Q: The target is the toxin component of a bacterial toxin-antitoxin system, with this sequence: MEKGTPHCKLPVVKDLVRVGQVRATASAYSGARELGINDLAGMCAVVLALTPADFYKSMTTHANHRIWQDVYHARTAIGDQVYLKLTVIDDVLIVSFKEL

The starting design is a 65-residue minibinder: SLAEVRRYSAVDLDFEIDDLGEDGIARLADEVRRSRPELDRMPDLEVVAYYFRVVLEIARGLAAQ

Predicted complex (target, then binder):
């Protein structure tokens, strides 16, 4: 399922990131590395730079339609476009971080 | 061995598996086996789970200890 509004409010996501309540999947780390971003802090900087205009869609997992993931089209500091997918479990999980 | 690798959260793995789908799991498992022939007899899902645990441990800097 998909929807056109964020499931998790971006200010809430950013607050969690600021206090260190964030982690990333192995796929996110791999994609970030291909963009020259080598650690969680680098991925977090991109999340903290997000604006509402960067929102693309929200989507459920295939296995559970109660679990939503918010997708943003972000940019790195050097201008690369990023497909950034995240969810909030207790912390922010960066599910995908890869070149758009 | 897998026992030497930090535990990968089951929740994180679920998101990885869901995002890949059956075809993605098979393709990634084949790719991993090309560089890790000792995994030839391991089922696709186990190969992928092992791969993600290793990638995550390296990314978190556990190899630097």
């Amino acid at each position: 399922m998909e929807k056109g509004t964020p499931h998790c409010k971006l200010p809430v996501v950013k607050d969690l990131v600021r206090v260190g309540q964030v982690r990333a999947t192995a796929s996110a780390y791999s994609g970030a590395r291909e963009l020259g971003i080598n650690d969680l802090a680098g991925m977090c900087a991109v999340v903290l730079a997000l604006t509402p205009a960067d929102f693309y869609k929200s989507m459920t997992t295939h296995a559970n339609h109660r679990i939503w993931q918010d997708v943003y089209h972000a940019r790195t500091a050097i201008g690369d476009q990023v497909y950034l997918k995240l969810t909030v479990i207790d912390d922010v999980l960066i599910v995908s971080f890869k070149e758009l | 061995s897998l026992a030497e690798v930090r535990r990968y959260s089951a929740v994180d793995l679920d998101f990885e598996i869901d995002d890949l789908g059956e075809d993605g799991i098979a393709r990634l498992a084949d790719e991993v086996r090309r560089s890790r022939p000792e995994l030839d007899r391991m089922p696709d899902l186990e190969v992928v789970a092992y791969y993600f645990r290793v990638v995550l441990e390296i990314a978190r800097g556990l190899a630097a200890q």

Where do they meet?

A: The binder's first helix lies across target strands bearing Arg23, Lys85, Leu93 and Val95, and reaches the loop containing Thr61 and His62. Its third helix rests against Ala26 and Tyr29 in a target helix. Structures and binding effects alike are computed rather than measured, so they may be mistaken.

Q: Take the best design so far as the incumbent, and make each substitution on it. What does Leu20 to His do?

A: Leu20, in the binder's first helix, has no stable contact with the target. With histidine the modelled interaction gets stronger, and this design becomes the incumbent. His20 hydrogen bonds to target Ser27, while binder Glu16 settles against target Ala26 and binder Asp19 against target Val95. The polar ring probably helps by engaging a hydroxyl that leucine cannot bond to.

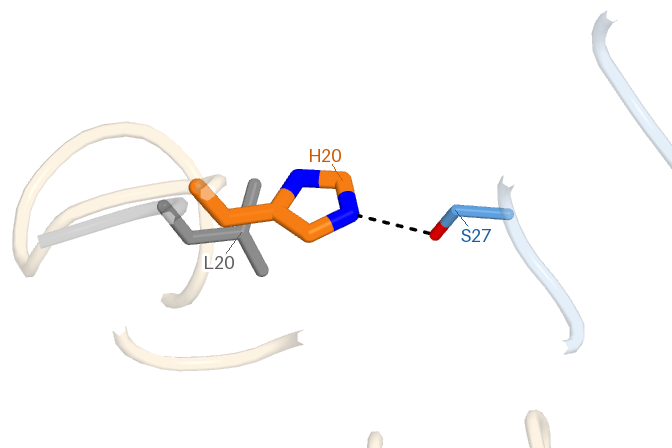
Leu20 to His beside target Ser27, with the old side chain gray, the new one orange and the target's residues blue. Throughout, dashed lines are the polar contacts of just the one model drawn; the text goes by what most predictions agree on, which may be fewer bonds.

Q: What about Asp18 to Thr, in the same helix?

A: Asp18 lies against target Thr61 and His62, hydrogen bonding to the His62 side chain and the backbone of His62 and Ala63. The modelled interaction weakens. Threonine retains only the Thr61 contact and the His62 backbone bond, perhaps because a hydroxyl cannot fully replace a carboxylate. Binder Asp14 gains bonds to that loop, but binder Asp12 and Glu16 lose some packing.

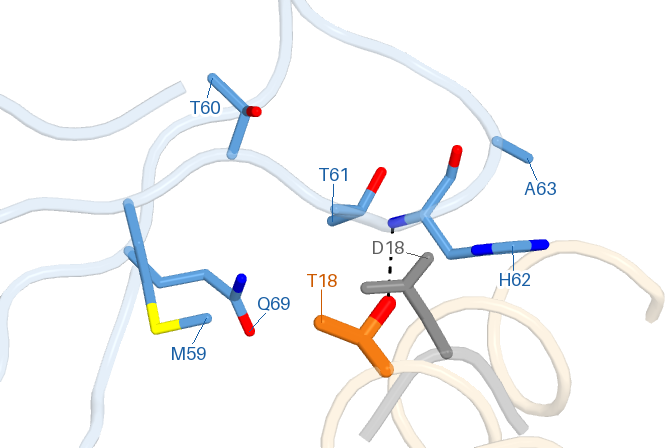
Asp18 to Thr, with target Thr61, His62 and Ala63.

Q: And Glu16 to Tyr?

A: Glu16, also in the first helix, touches target Thr25, Ala26 and Ser27, with hydrogen bonds to the Ala26 and Ser27 backbone and the Ser27 hydroxyl. Tyrosine makes the modelled interaction far weaker, and the binder can no longer be placed reliably. A carboxylate suits the exposed backbone amides at the start of a helix, a role the bulky phenol probably cannot fill.

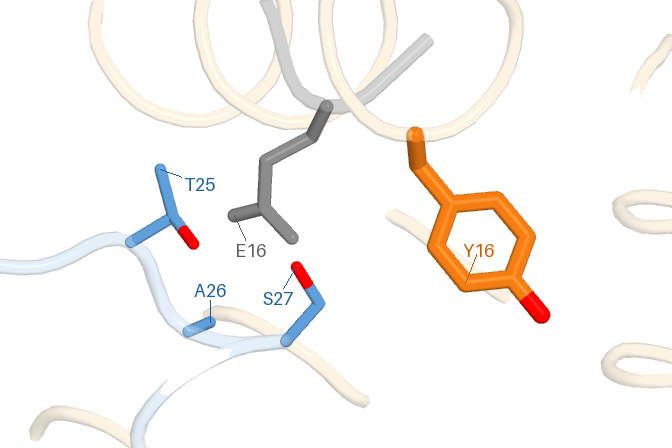
Glu16 to Tyr, with target Thr25, Ala26 and Ser27.

Q: How does Asp18 to Ser fare?

A: The aspartate bonds to the target loop at His62 and Ala63. The modelled interaction is much weaker with serine, and the binder's position becomes uncertain. Serine is short and uncharged, so it may be unable to hold that loop.

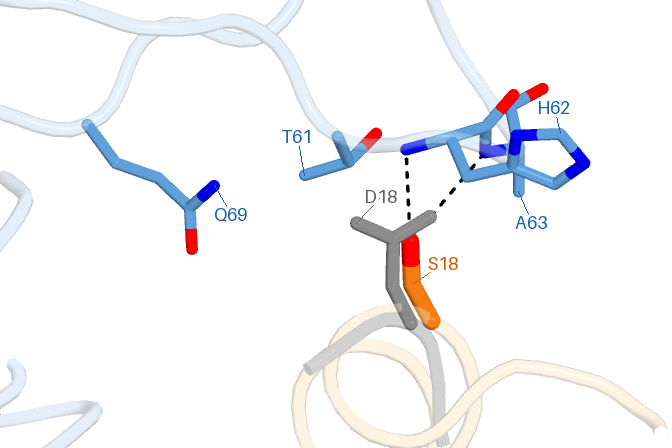
Asp18 to Ser near target Thr61, His62, Ala63 and Gln69.

Q: What happens with Glu16 to His?

A: This replaces the carboxylate bonded to target Ala26 and Ser27. A far weaker modelled interaction results, with no dependable arrangement of the complex. Histidine can form hydrogen bonds, but it presumably lacks the reach and negative charge that suit this spot.

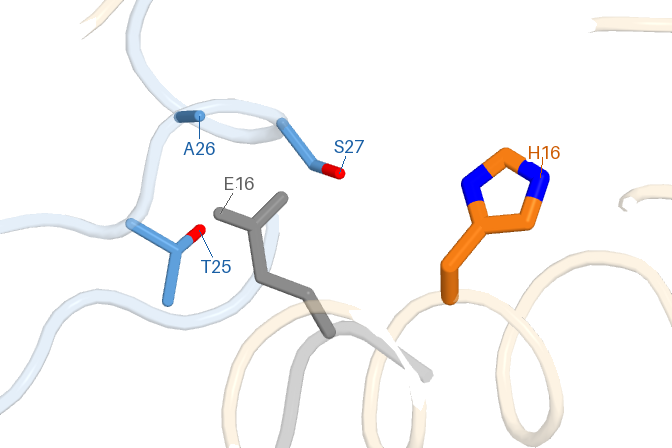
Glu16 to His beside target Thr25, Ala26 and Ser27.

Q: And Glu16 to Arg?

A: Again the starting point is glutamate against target Thr25 through Ser27. The modelled interaction weakens sharply, and no new contacts can be trusted. Arginine is positive and donates hydrogen bonds where the target backbone appears to need an acceptor.

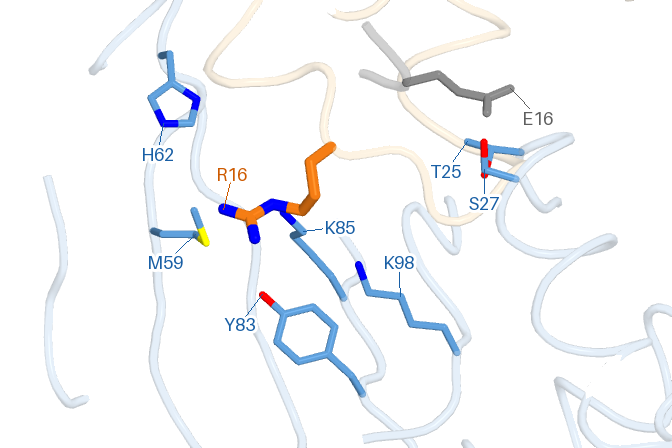
Glu16 to Arg laid onto the earlier design's pose, with target residues including Ser27, His62, Lys85 and Lys98.

Q: In the binder's third helix, what does Leu56 to Ala do?

A: Leu56 nestles against target Ala26 and Tyr29. Trimming it leaves the modelled interaction far weaker and the binder without a clear placement. A methyl group probably cannot cover this hydrophobic patch, and the leucine may also support the binder's own fold.

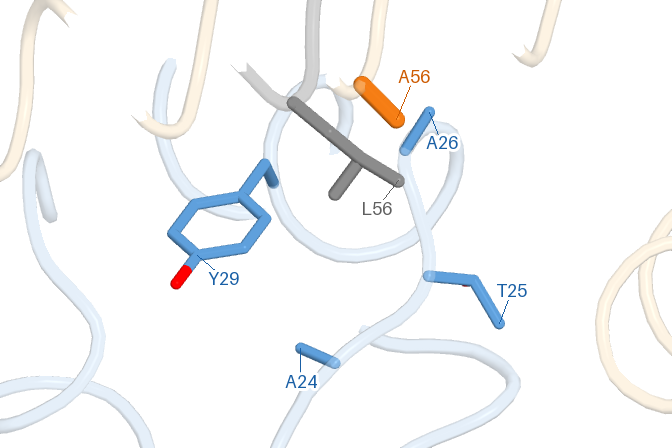
Leu56 to Ala, with target Ala26 and Tyr29.

Q: What about Asp18 to Glu?

A: Asp18 contacts target Thr61, His62 and Ala63. The modelled interaction gets weaker. Glutamate preserves the Thr61 and His62 contacts but loses the Ala63 backbone bond, and packing by binder Asp12 and Glu16 is reduced. Since the charge is unchanged, the extra length is the likely problem.

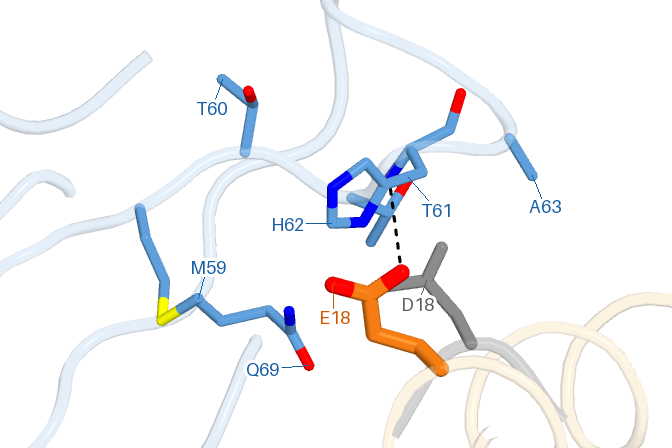
Asp18 to Glu beside target Thr61, His62 and Ala63.

Q: And Asp18 to Pro?

A: The aspartate links the binder's first helix to target His62 and Ala63. With proline the modelled interaction becomes much weaker, and how the partners meet is unresolved. Proline's side chain offers no hydrogen bonds, and it may distort the helix too.

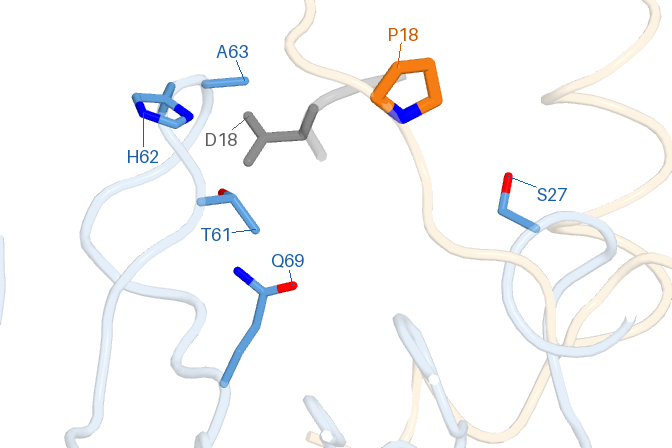
Asp18 to Pro laid onto the earlier design's pose, near target Thr61, His62 and Ala63.

Q: Next door, how does Asp19 to Trp turn out?

A: Asp19 forms a salt bridge with target Lys85, touches Val95 and hydrogen bonds to Ser96. Tryptophan greatly weakens the modelled interaction, leaving no trustworthy geometry. Losing the charge and crowding a polar site could both contribute.

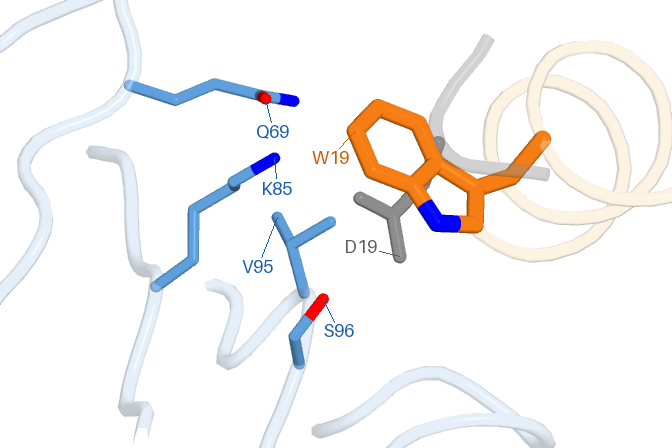
Asp19 to Trp, with target Gln69, Lys85, Val95 and Ser96.

Q: What does His20 to Gln do?

A: His20 hydrogen bonds to target Ser27. The modelled interaction is weaker with glutamine, so histidine stays. Glutamine bonds to Ser27 as well, so the contacts do not explain the difference, and that bond may be only part of histidine's advantage.

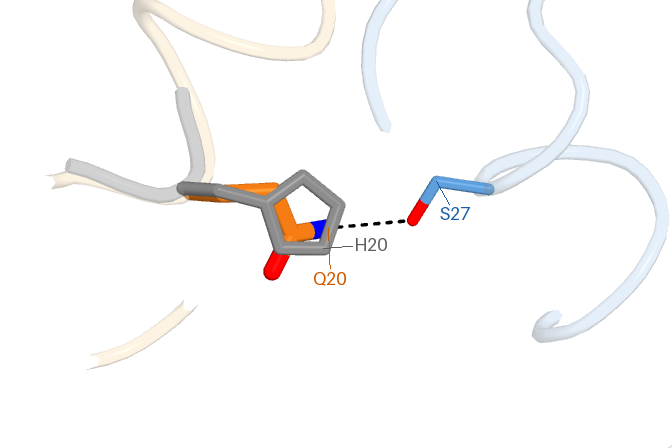
His20 to Gln beside target Ser27.

Q: And Arg60 to Gln?

A: Arg60, in the third helix, only grazes target Tyr29. The modelled interaction is essentially unchanged, and the incumbent stands. Glutamine is just as peripheral, which suggests that neither side chain contributes much.

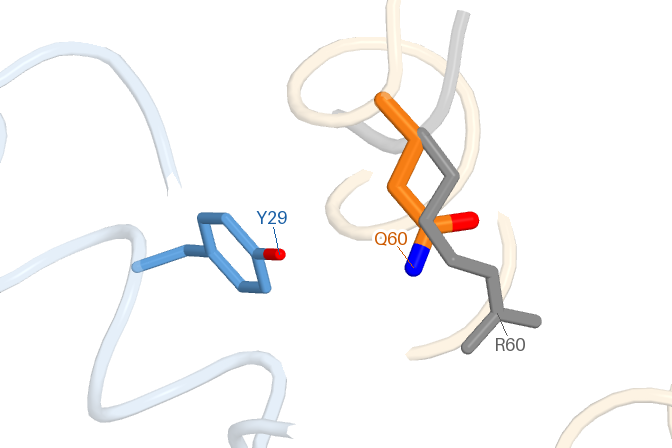
Arg60 to Gln near target Tyr29.

Q: How about Asp19 to Glu?

A: Asp19 meets target Lys85, Val95 and Ser96. Here the modelled interaction strengthens, and Glu19 joins His20 in the incumbent. It keeps the Lys85 salt bridge and the Ser96 bond and adds a salt bridge to target Lys98, probably thanks to its longer reach. That appears to outweigh losing its Val95 contact, along with the packing of binder Asp12 against target Arg23 and Leu93 and of binder Glu16 against target Thr25.

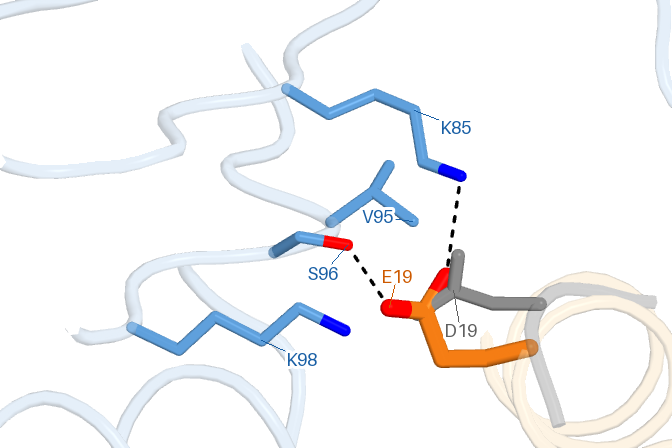
Asp19 to Glu, with target Lys85, Val95, Ser96 and Lys98.

Q: What happens with Phe15 to Leu?

A: From the first helix, Phe15 sits among target Thr61, Ile67, Gln69, Thr87, Ile89, Leu93 and Val95. The modelled interaction gets far weaker. Leucine loses touch with Thr61, Thr87 and Ile89, so although it is hydrophobic, it seems too small to span this surface.

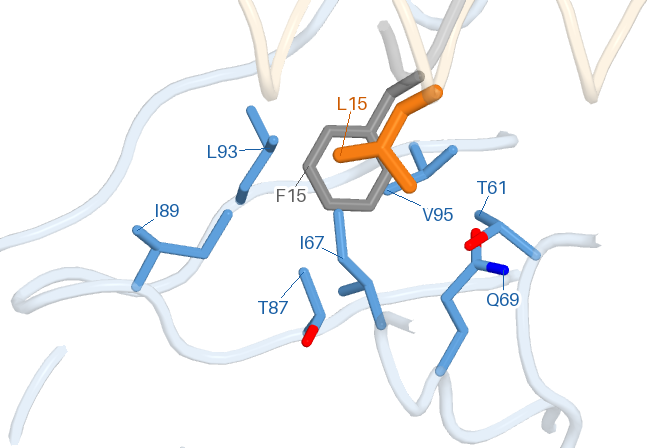
Phe15 to Leu among target Thr61, Ile67, Gln69, Thr87, Ile89, Leu93 and Val95.

Q: And Asp18 to Arg?

A: In this incumbent, Asp18 rests against target Thr61 and His62 and bonds to the His62 backbone. Arginine gives a much weaker modelled interaction, with the binder's placement in doubt. A long, positive side chain is probably a poor match for a loop that accommodates a short acid.

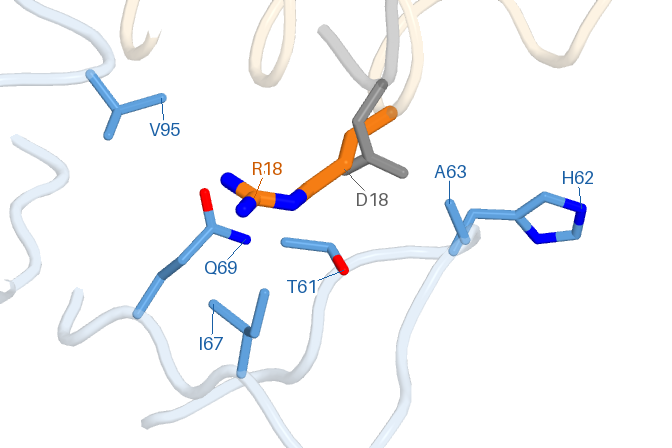
Asp18 to Arg laid onto the earlier design's pose, with target residues including Thr61, His62 and Gln69.

Q: Near the binder's N-terminus, what does Glu4 to Arg do?

A: Glu4 lies in a loop and makes no persistent target contact. The modelled interaction gets stronger, so Arg4 is carried forward. It has no lasting contact either, but binder Tyr8 now touches target Ala26 and hydrogen bonds to its backbone, and binder Asp12 regains target Leu93. The effect looks indirect, perhaps a shift in the binder's loop, though the contacts do not reveal the cause.

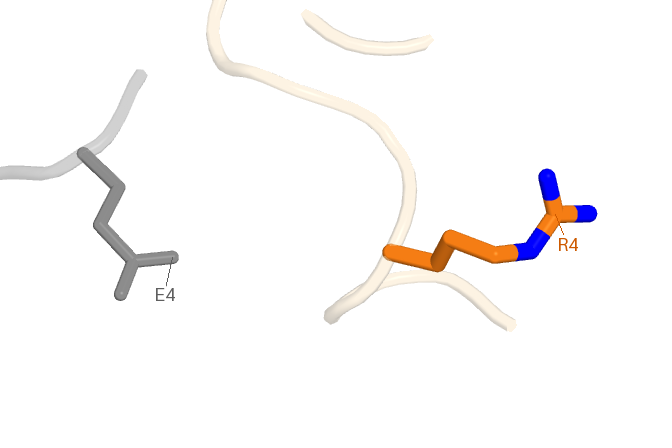
Glu4 to Arg, with the old binder laid onto the new pose and no target residue close enough to draw.

Q: What about Tyr8 to Phe?

A: Tyr8 reaches from the binder's loop to target Ala26 and its backbone. Removing the hydroxyl weakens the modelled interaction. Phenylalanine makes no consistent target contact, suggesting that the hydrogen bond holds the ring in place. Binder Asp12 also loses target Leu93, and binder Asp18 loses a bond to target Gln69.

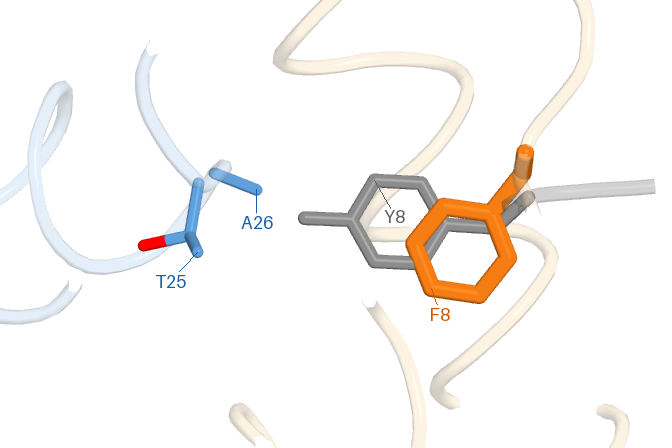
Tyr8 to Phe beside target Thr25 and Ala26.

Q: How does Phe15 to Leu fare with Arg4 present?

A: Phe15 still covers the same target patch, including Thr61, Thr87, Ile89 and Leu93. Once more the modelled interaction is far weaker. Leucine keeps only target Ile67, Gln69 and Val95, and the contacts of binder Tyr8 with target Ala26 and binder Asp12 with target Leu93 disappear. A new bond from binder Asp14 to target His65 apparently cannot make up for the missing ring.

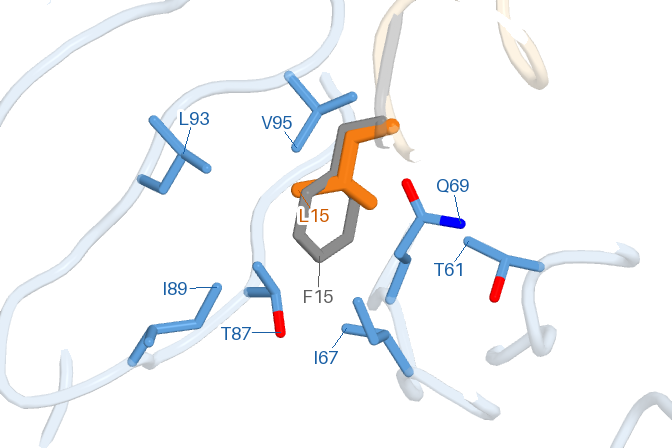
Phe15 to Leu, with target residues including Ile67, Gln69, Leu93 and Val95.

Q: Which design is best overall?

A: The one combining Glu4 to Arg, Asp19 to Glu and Leu20 to His. Its modelled interaction is far stronger than the starting design's, and its interface is predicted with confidence. Its sequence is: SLARVRRYSAVDLDFEIDEHGEDGIARLADEVRRSRPELDRMPDLEVVAYYFRVVLEIARGLAAQ

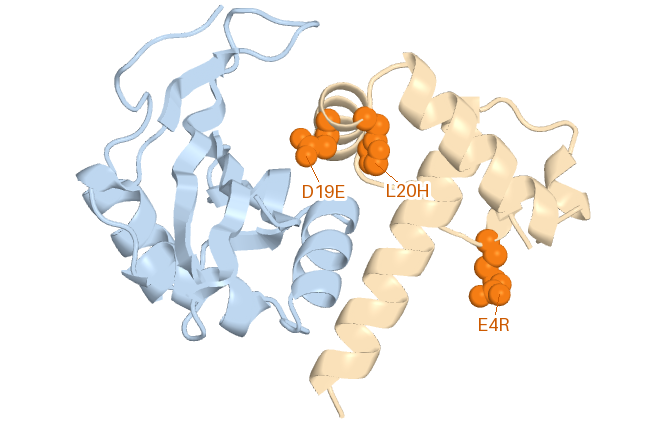
The whole final complex, with the target pale blue, the binder pale orange and side chains that differ from the start as orange spheres.

Q: So what does this target want from a binder?

A: The predictions favor a first helix with a broad aromatic side chain and precisely placed acids. Binder Phe15 covers the patch around target Ile67, Leu93 and Val95. Binder Glu16 accepts hydrogen bonds from target Ala26 and Ser27, with histidine preferred nearby at binder position 20. Acid length matters: the shorter Asp18 suits the target's His62 loop, while the longer Glu19 reaches target Lys85 and Lys98.

Beyond that helix, they favor hydrophobic bulk at binder Leu56 against target Ala26 and Tyr29, the hydroxyl of binder Tyr8 at the Ala26 backbone, and arginine at binder position 4, apparently for an indirect effect. They argue against shrinking Phe15 or Leu56, removing the Tyr8 hydroxyl, or replacing the acids at positions 16, 18 and 19 with neutral or positive side chains.